# Fitting a helical minibinder to a YCII-related protein

The binder covers a helix, several glycine-rich strands and the adjoining loops of a YCII-related domain-containing protein from Actinomycetes.

Target sequence: MPRFMGFVRMEEGIGTPPQALFDAMDAHIGERAAKGVFLDGGGLYGTEDAVNFVVRQGEVSRVDGPYAEAKEVVGGWAIMQYDTLEEAVADQREFAELHAKYWPEATVVATLRQISTGPEAPGD

Starting binder: MSEEEEKRRLKRELLARLRERAYERLEEAGEGDAIGEFYGLVMQLARIRYRKYSIEELKRMIAEVQ

Folding the sequences together gives this model.
Amino acid sequence: MPRFMGFVRMEEGIGTPPQALFDAMDAHIGERAAKGVFLDGGGLYGTEDAVNFVVRQGEVSRVDGPYAEAKEVVGGWAIMQYDTLEEAVADQREFAELHAKYWPEATVVATLRQISTGPEAPGD
Amino acid sequence: MSEEEEKRRLKRELLARLRERAYERLEEAGEGDAIGEFYGLVMQLARIRYRKYSIEELKRMIAEVQ
Repeated sequence: MPRFMGFVRMEEGIGTPPQALFDAMDAHIGERAAKGVFLDGGGLYGTEDAVNFVVRQGEVSRVDGPYAEAKEVVGGWAIMQYDTLEEAVADQREFAELHAKYWPEATVVATLRQISTGPEAPGD
Repeated sequence: MSEEEEKRRLKRELLARLRERAYERLEEAGEGDAIGEFYGLVMQLARIRYRKYSIEELKRMIAEVQ
């Protein structure tokens, strides 16, 4: 079954999501988990403790957070499975609509990307 | 009370305590961490809601909620 990664991206200083959105998402994610659609997910803390290793021309250097002002960050992530891309897109739209309804003052990007399956193992 | 009724009761209690704790953690979260706490706590509750546990596991988890 095809798997997809969803991301929720926003500016780091956007504020705390409201309790009404928490309640709506709790119901939405729980329903998806019961159907076997939601496989895993989580949140990411702010970039103050973020670590980046930059590889350039064979050299490794370290660049730490916090990230530059106004830079978008990933606040949340999920791994989901659907029979089709169309189903995945519909579900991600519904997820985005919860944000529009319960957190209308926020600018949030709900991204959907399909997870690669890797090369097919040699058959006989 | 049947074993299944007891499990449902304990799970409701566990989730109620975790939800209350989640709101407290969201209030306590530093600027920049509140977003991650939000999505992480929602996902934690969802995982617990739909995983199966024994009565013993549920009682232990309830006792461990801070």

The binder's second helix makes most of the contacts, while its first lies beside the target helix bearing Phe22. All structures and outcomes here are computed predictions, untested by experiment. Each variant is made from and compared with the template, the best design so far.

## Asp33Pro and Phe38Tyr

For these second-helix swaps, the predicted binding verdict is unfavorable. Pro33 touches target Thr16 but gives up aspartate's contacts with target Tyr45 and Gly46. Tyr38 keeps phenylalanine's packing and adds a hydrogen bond. Lost loop contacts may explain the decline, though neither swap is isolated.

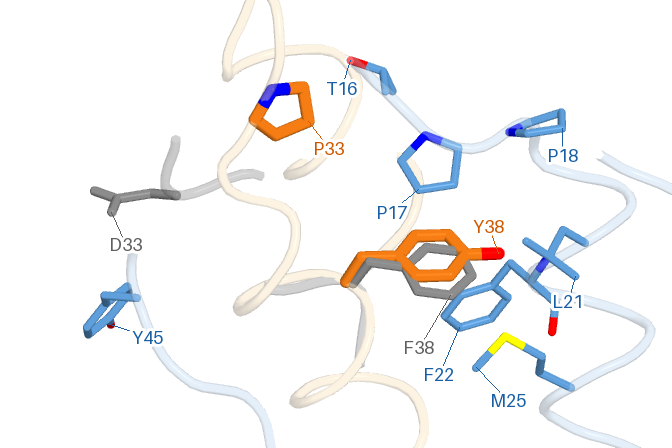
Asp33Pro and Phe38Tyr near target Thr16, Phe22 and Tyr45, with old side chains gray, new ones orange and target residues blue. Only one of the repeated predictions is pictured each time, with dashes for its possible hydrogen bonds; the description keeps to bonds found in a majority of the models.

## Ala46Gly

When Ala46Gly is applied, binding is expected to strengthen. Alanine rests against target Ile29, whereas glycine only grazes it, and binder Val42 now reaches target Asp26. Removing the methyl may let the second helix settle closer. This becomes the template.

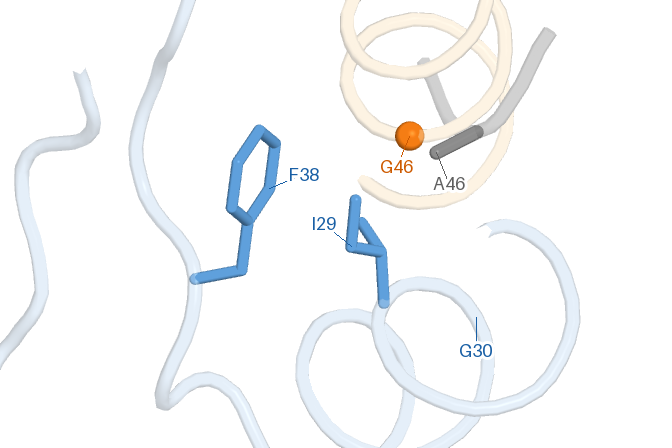
Ala46Gly beside target Ile29, Gly30 and Phe38.

## Met43Phe and Gly46Ala

Carrying these swaps, the binder is predicted to bind worse than the template. Phe43 keeps methionine's partners and adds target Ala78, while Ala46 presses on target Ile29 again. The added bulk may hold the helix away, since binder Val42 loses target Asp26.

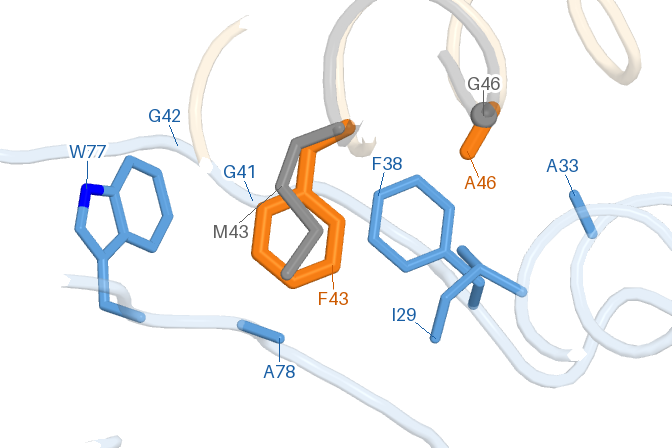
Met43Phe and Gly46Ala near target Ile29, Phe38 and Ala78.

## Phe38Pro and Tyr39Asp

Predicted affinity for this variant goes down sharply. Both original rings lie against hydrophobic target residues, including Met25. The variant cannot be placed reliably, so its contacts are unknown. Proline plausibly disrupts the helix, while aspartate brings charge to a nonpolar patch.

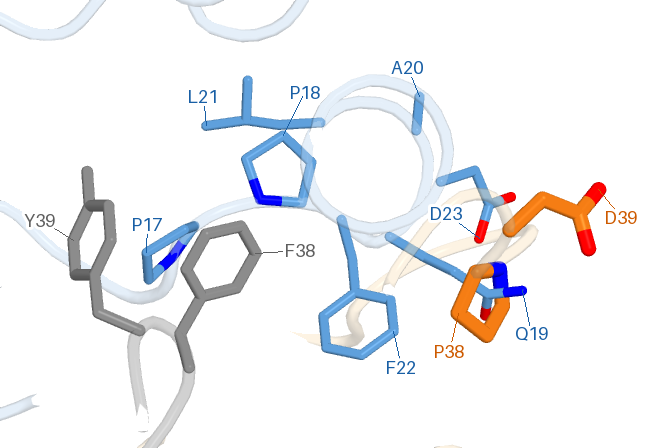
Phe38Pro and Tyr39Asp, overlaid on the template's pose, near target Pro17, Leu21 and Phe22.

## Tyr23Lys and Tyr50Arg

Here the computed binding verdict is favorable. On the first helix, Lys23 replaces a hydrogen bond to target Asp23 with a salt bridge. Arg50 keeps tyrosine's contact with target Leu39 and hydrogen-bonds to the backbone of target Phe38. Either flexible, basic side chain could be responsible, and both enter the template.

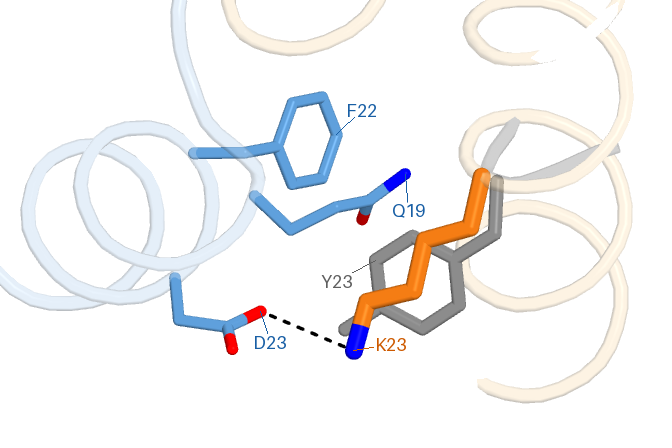
Tyr23Lys beside target Gln19, Phe22 and Asp23.

## Val42Lys and Met43Ser

With these swaps, modelled binding weakens greatly. Lys42 forms a salt bridge with target Asp26, and Ser43 hydrogen-bonds to the backbone of target Gly42. However, both lose target Ile29, and Ser43 also loses target Phe38. Polar bonds apparently cannot replace this central hydrophobic packing.

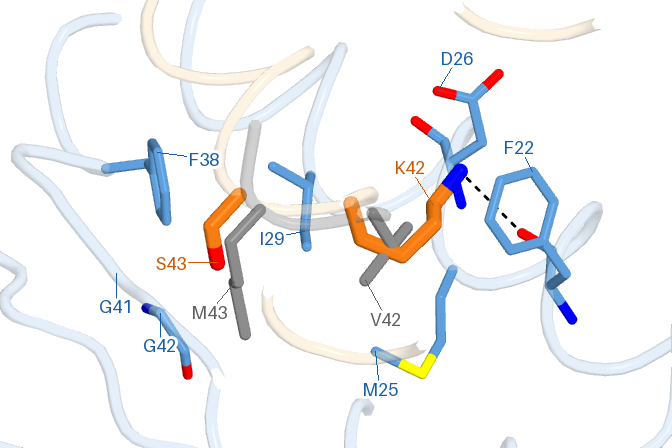
Val42Lys and Met43Ser near target Asp26, Ile29 and Gly42.

## Tyr39Asn and Arg47Gly

This variant is expected to bind worse than the template. Tyr39 reaches target Val8, Met10 and Met25 and hydrogen-bonds to His99, whereas the shorter asparagine meets only target Gly75 and Gly76. Gly47 forfeits arginine's salt bridge with target Asp40. Either loss could matter.

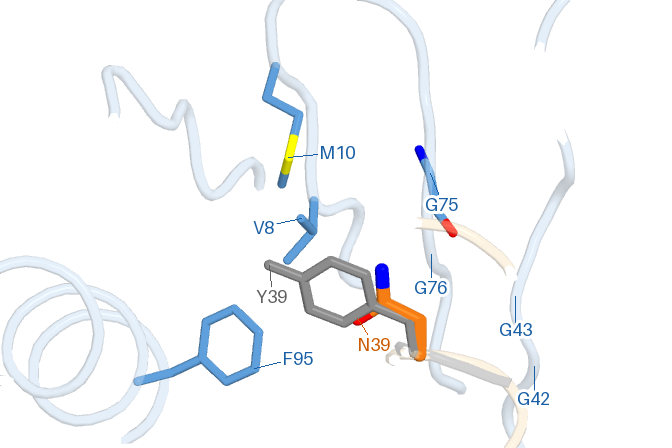
Tyr39Asn near target Val8, Met10, Gly75 and Gly76.

## Tyr39Ala and Arg47Leu

Predicted affinity for this pair goes down. Ala39 merely skims the target's strand glycines. Leu47 still touches target Asp40, but cannot pair with its charge or hydrogen-bond to the backbone of target Gly41. Nonpolar character alone seems insufficient for this pair of positions.

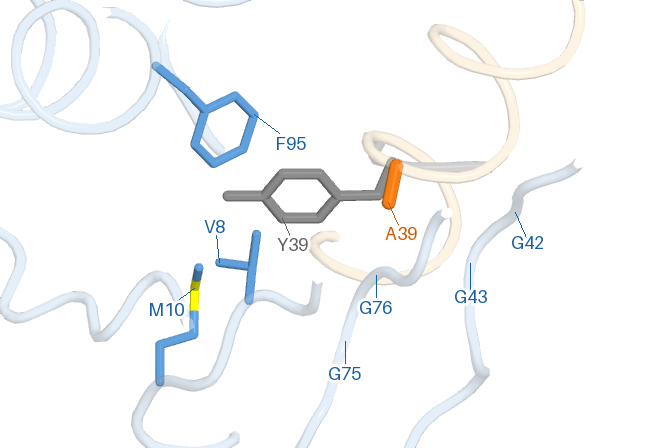
Tyr39Ala near target Gly42, Gly43, Gly75 and Gly76.

## Gly36Ala

For Gly36Ala, the modelled binding verdict is neutral. The new methyl firms up contact with target Leu44 and Tyr45, but binder Gly32 and Asp33 lose their hydrogen bonds to target Gly46. These effects may cancel, and the template keeps glycine.

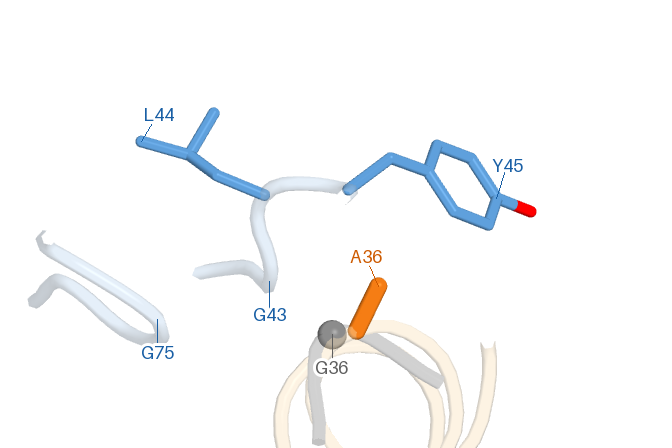
Gly36Ala beside target Leu44 and Tyr45.

## Phe38Met and Tyr39Met

When both rings become methionine, binding is predicted to weaken. Met38 keeps the same partners, while Met39 gains target Phe95 but loses target Met10 and the His99 hydrogen bond. Flexible chains may fill this surface less well than rigid rings.

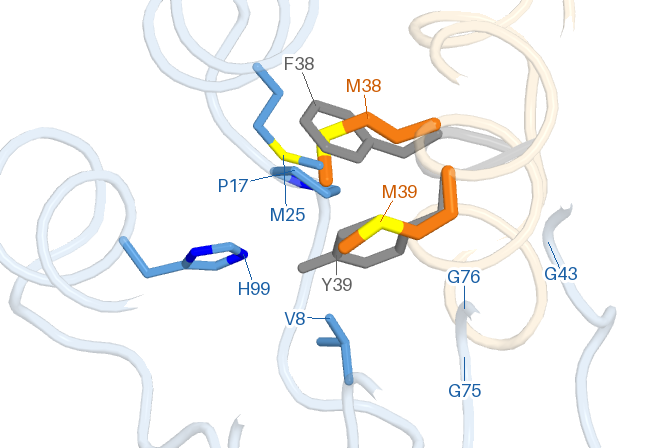
Phe38Met and Tyr39Met near target Pro17, Met25 and His99.

## Gly46Ser

Carrying Gly46Ser, the binder is computed to bind worse than the template. Serine, like glycine, hardly meets target Ile29 and Ala33, but binder Tyr39 loses target Met10 and Met25. As with alanine, even a small side chain here seems to disturb how the helix sits.

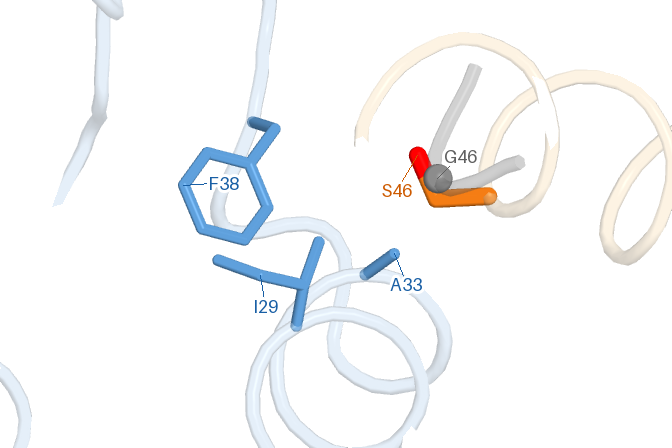
Gly46Ser beside target Ile29, Ala33 and Phe38.

## Arg19His and Asp33Gln

Predicted affinity for this variant stays about the same. On the first helix, His19 replaces salt bridges to target Asp23 and Asp26 with hydrogen bonds and packing, perhaps an even trade. Gln33 keeps target Tyr45 but loses the bond to target Gly46. Neither swap is retained.

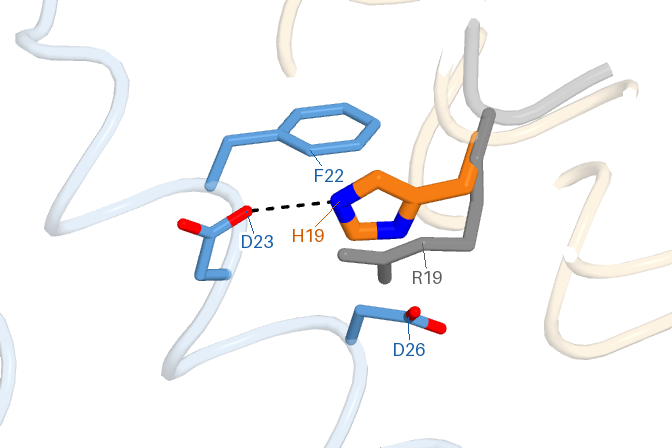
Arg19His near target Phe22, Asp23 and Asp26.

## Glu37Leu and Arg49Val

For these swaps, the predicted binding verdict is favorable. Leu37 gives up a hydrogen bond to target Tyr45 and scarcely touches it. Val49 trades a salt bridge with target Asp26 for packing against target Ala33 and Ala34. That nonpolar match may outweigh the lost bonds, although the swaps are not tested separately. Both join the template.

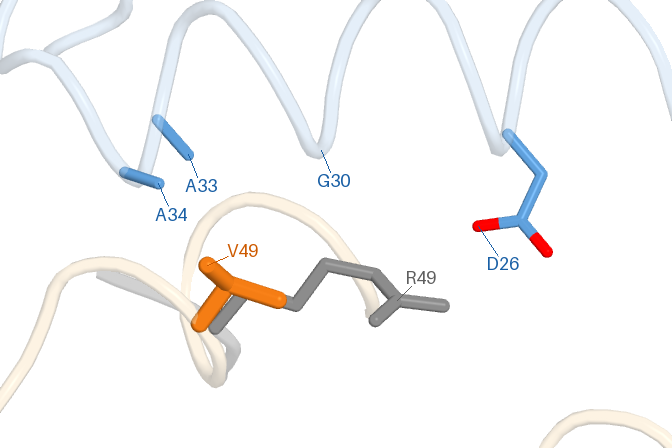
Arg49Val near target Asp26, Ala33 and Ala34.

## Leu37Lys and Arg50Gly

With this pair, binding is expected to remain roughly unchanged. Gly50 loses arginine's contacts with target Phe38 and Leu39. Perhaps in compensation, Lys37 lies against target Tyr45 and binder Val49 reaches target Gly30. The template stands.

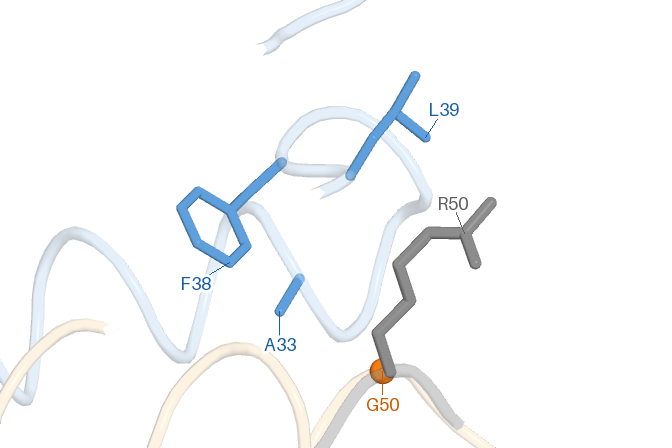
Arg50Gly near target Ala33, Phe38 and Leu39.

## Val42Ile

Carrying Val42Ile, the binder is predicted to bind much like the template. Isoleucine loses target Asp26 but preserves packing against target Phe22, Met25 and Ile29, which suggests that either branched hydrophobic residue fits. Valine stays.

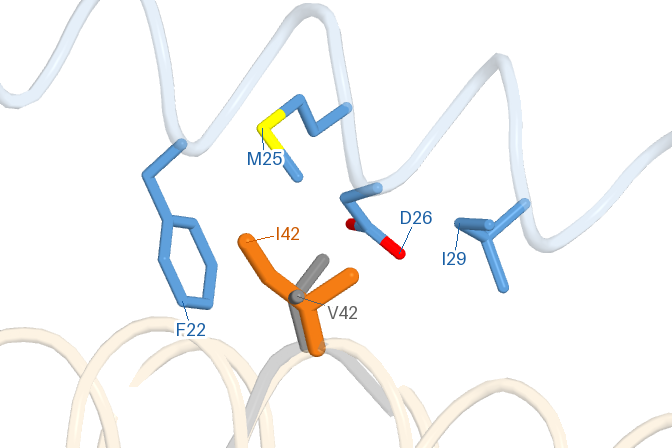
Val42Ile beside target Phe22, Met25 and Ile29.

## Asp33Ile and Tyr39Ser

Computed affinity for this variant falls steeply. Ile33 only brushes target Tyr45. Ser39 hydrogen-bonds to the backbone of target Gly42 but loses all of tyrosine's partners. Vacating that patch is a likely cause, though Ile33 may contribute.

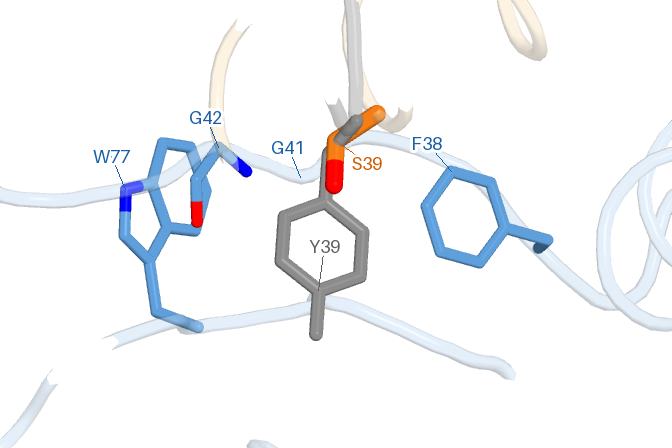
Tyr39Ser, with the template overlaid on the new pose, near target Gly41, Gly42 and Trp77.

## Phe38Ala and Leu45Val

Here the modelled binding verdict is unfavorable. Ala38 gives up the ring's packing against target Pro17, Leu21, Phe22 and Met25, and Val45 no longer reaches target Phe22. The shorter side chains probably leave this hydrophobic face poorly covered.

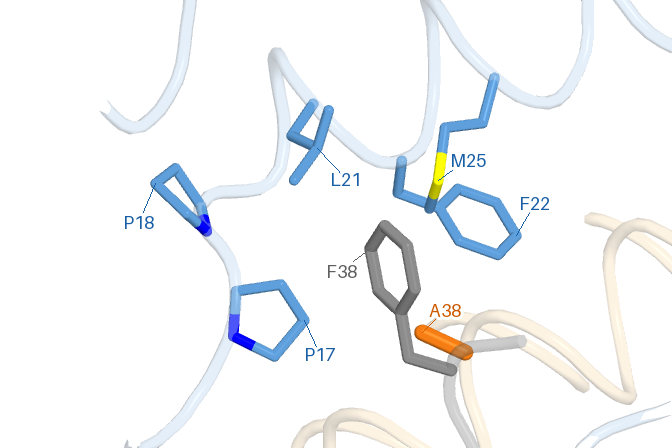
Phe38Ala near target Pro17, Leu21, Phe22 and Met25.

## The resulting design

The best design is the Glu37Leu and Arg49Val variant, which also carries Ala46Gly, Tyr23Lys and Tyr50Arg. Its predicted binding is far better than that of the starting binder, and its interface is modelled with confidence.

Final binder: MSEEEEKRRLKRELLARLRERAKERLEEAGEGDAIGLFYGLVMQLGRIVRRKYSIEELKRMIAEVQ

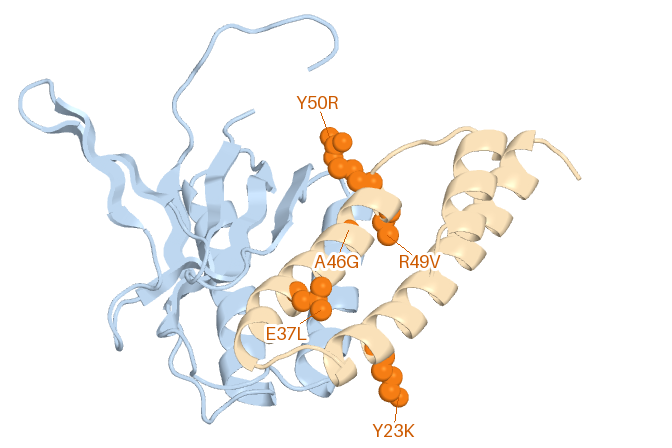
The final complex, with the target pale blue, the binder pale orange and side chains that differ from the start as orange spheres.

## What this target wants

The predictions favor a hydrophobic center on the binder's second helix. Binder Phe38 covers target Pro17, Leu21, Phe22 and Met25, while binder Tyr39 reaches across the strands and hydrogen-bonds to target His99. Position 42 suits valine or isoleucine, and position 43 suits methionine. Every variant altering binder position 38, 39 or 43 fares worse, although each carries two swaps. Evidence is more direct at position 46, where glycine outperforms both alanine and serine.

Around this center, the favored binder has Leu45 against target Phe22, Arg47 paired with target Asp40, and Val49 against target Ala33 and Ala34. Basic residues at 19 and 23 lie near the target helix's aspartates. Binder positions 19, 36, 37 and 50 appear comparatively tolerant.

The predictions argue against shrinking the central rings, putting proline in the contact helix, or trading core packing for charged or small polar residues, even when those make new hydrogen bonds or salt bridges.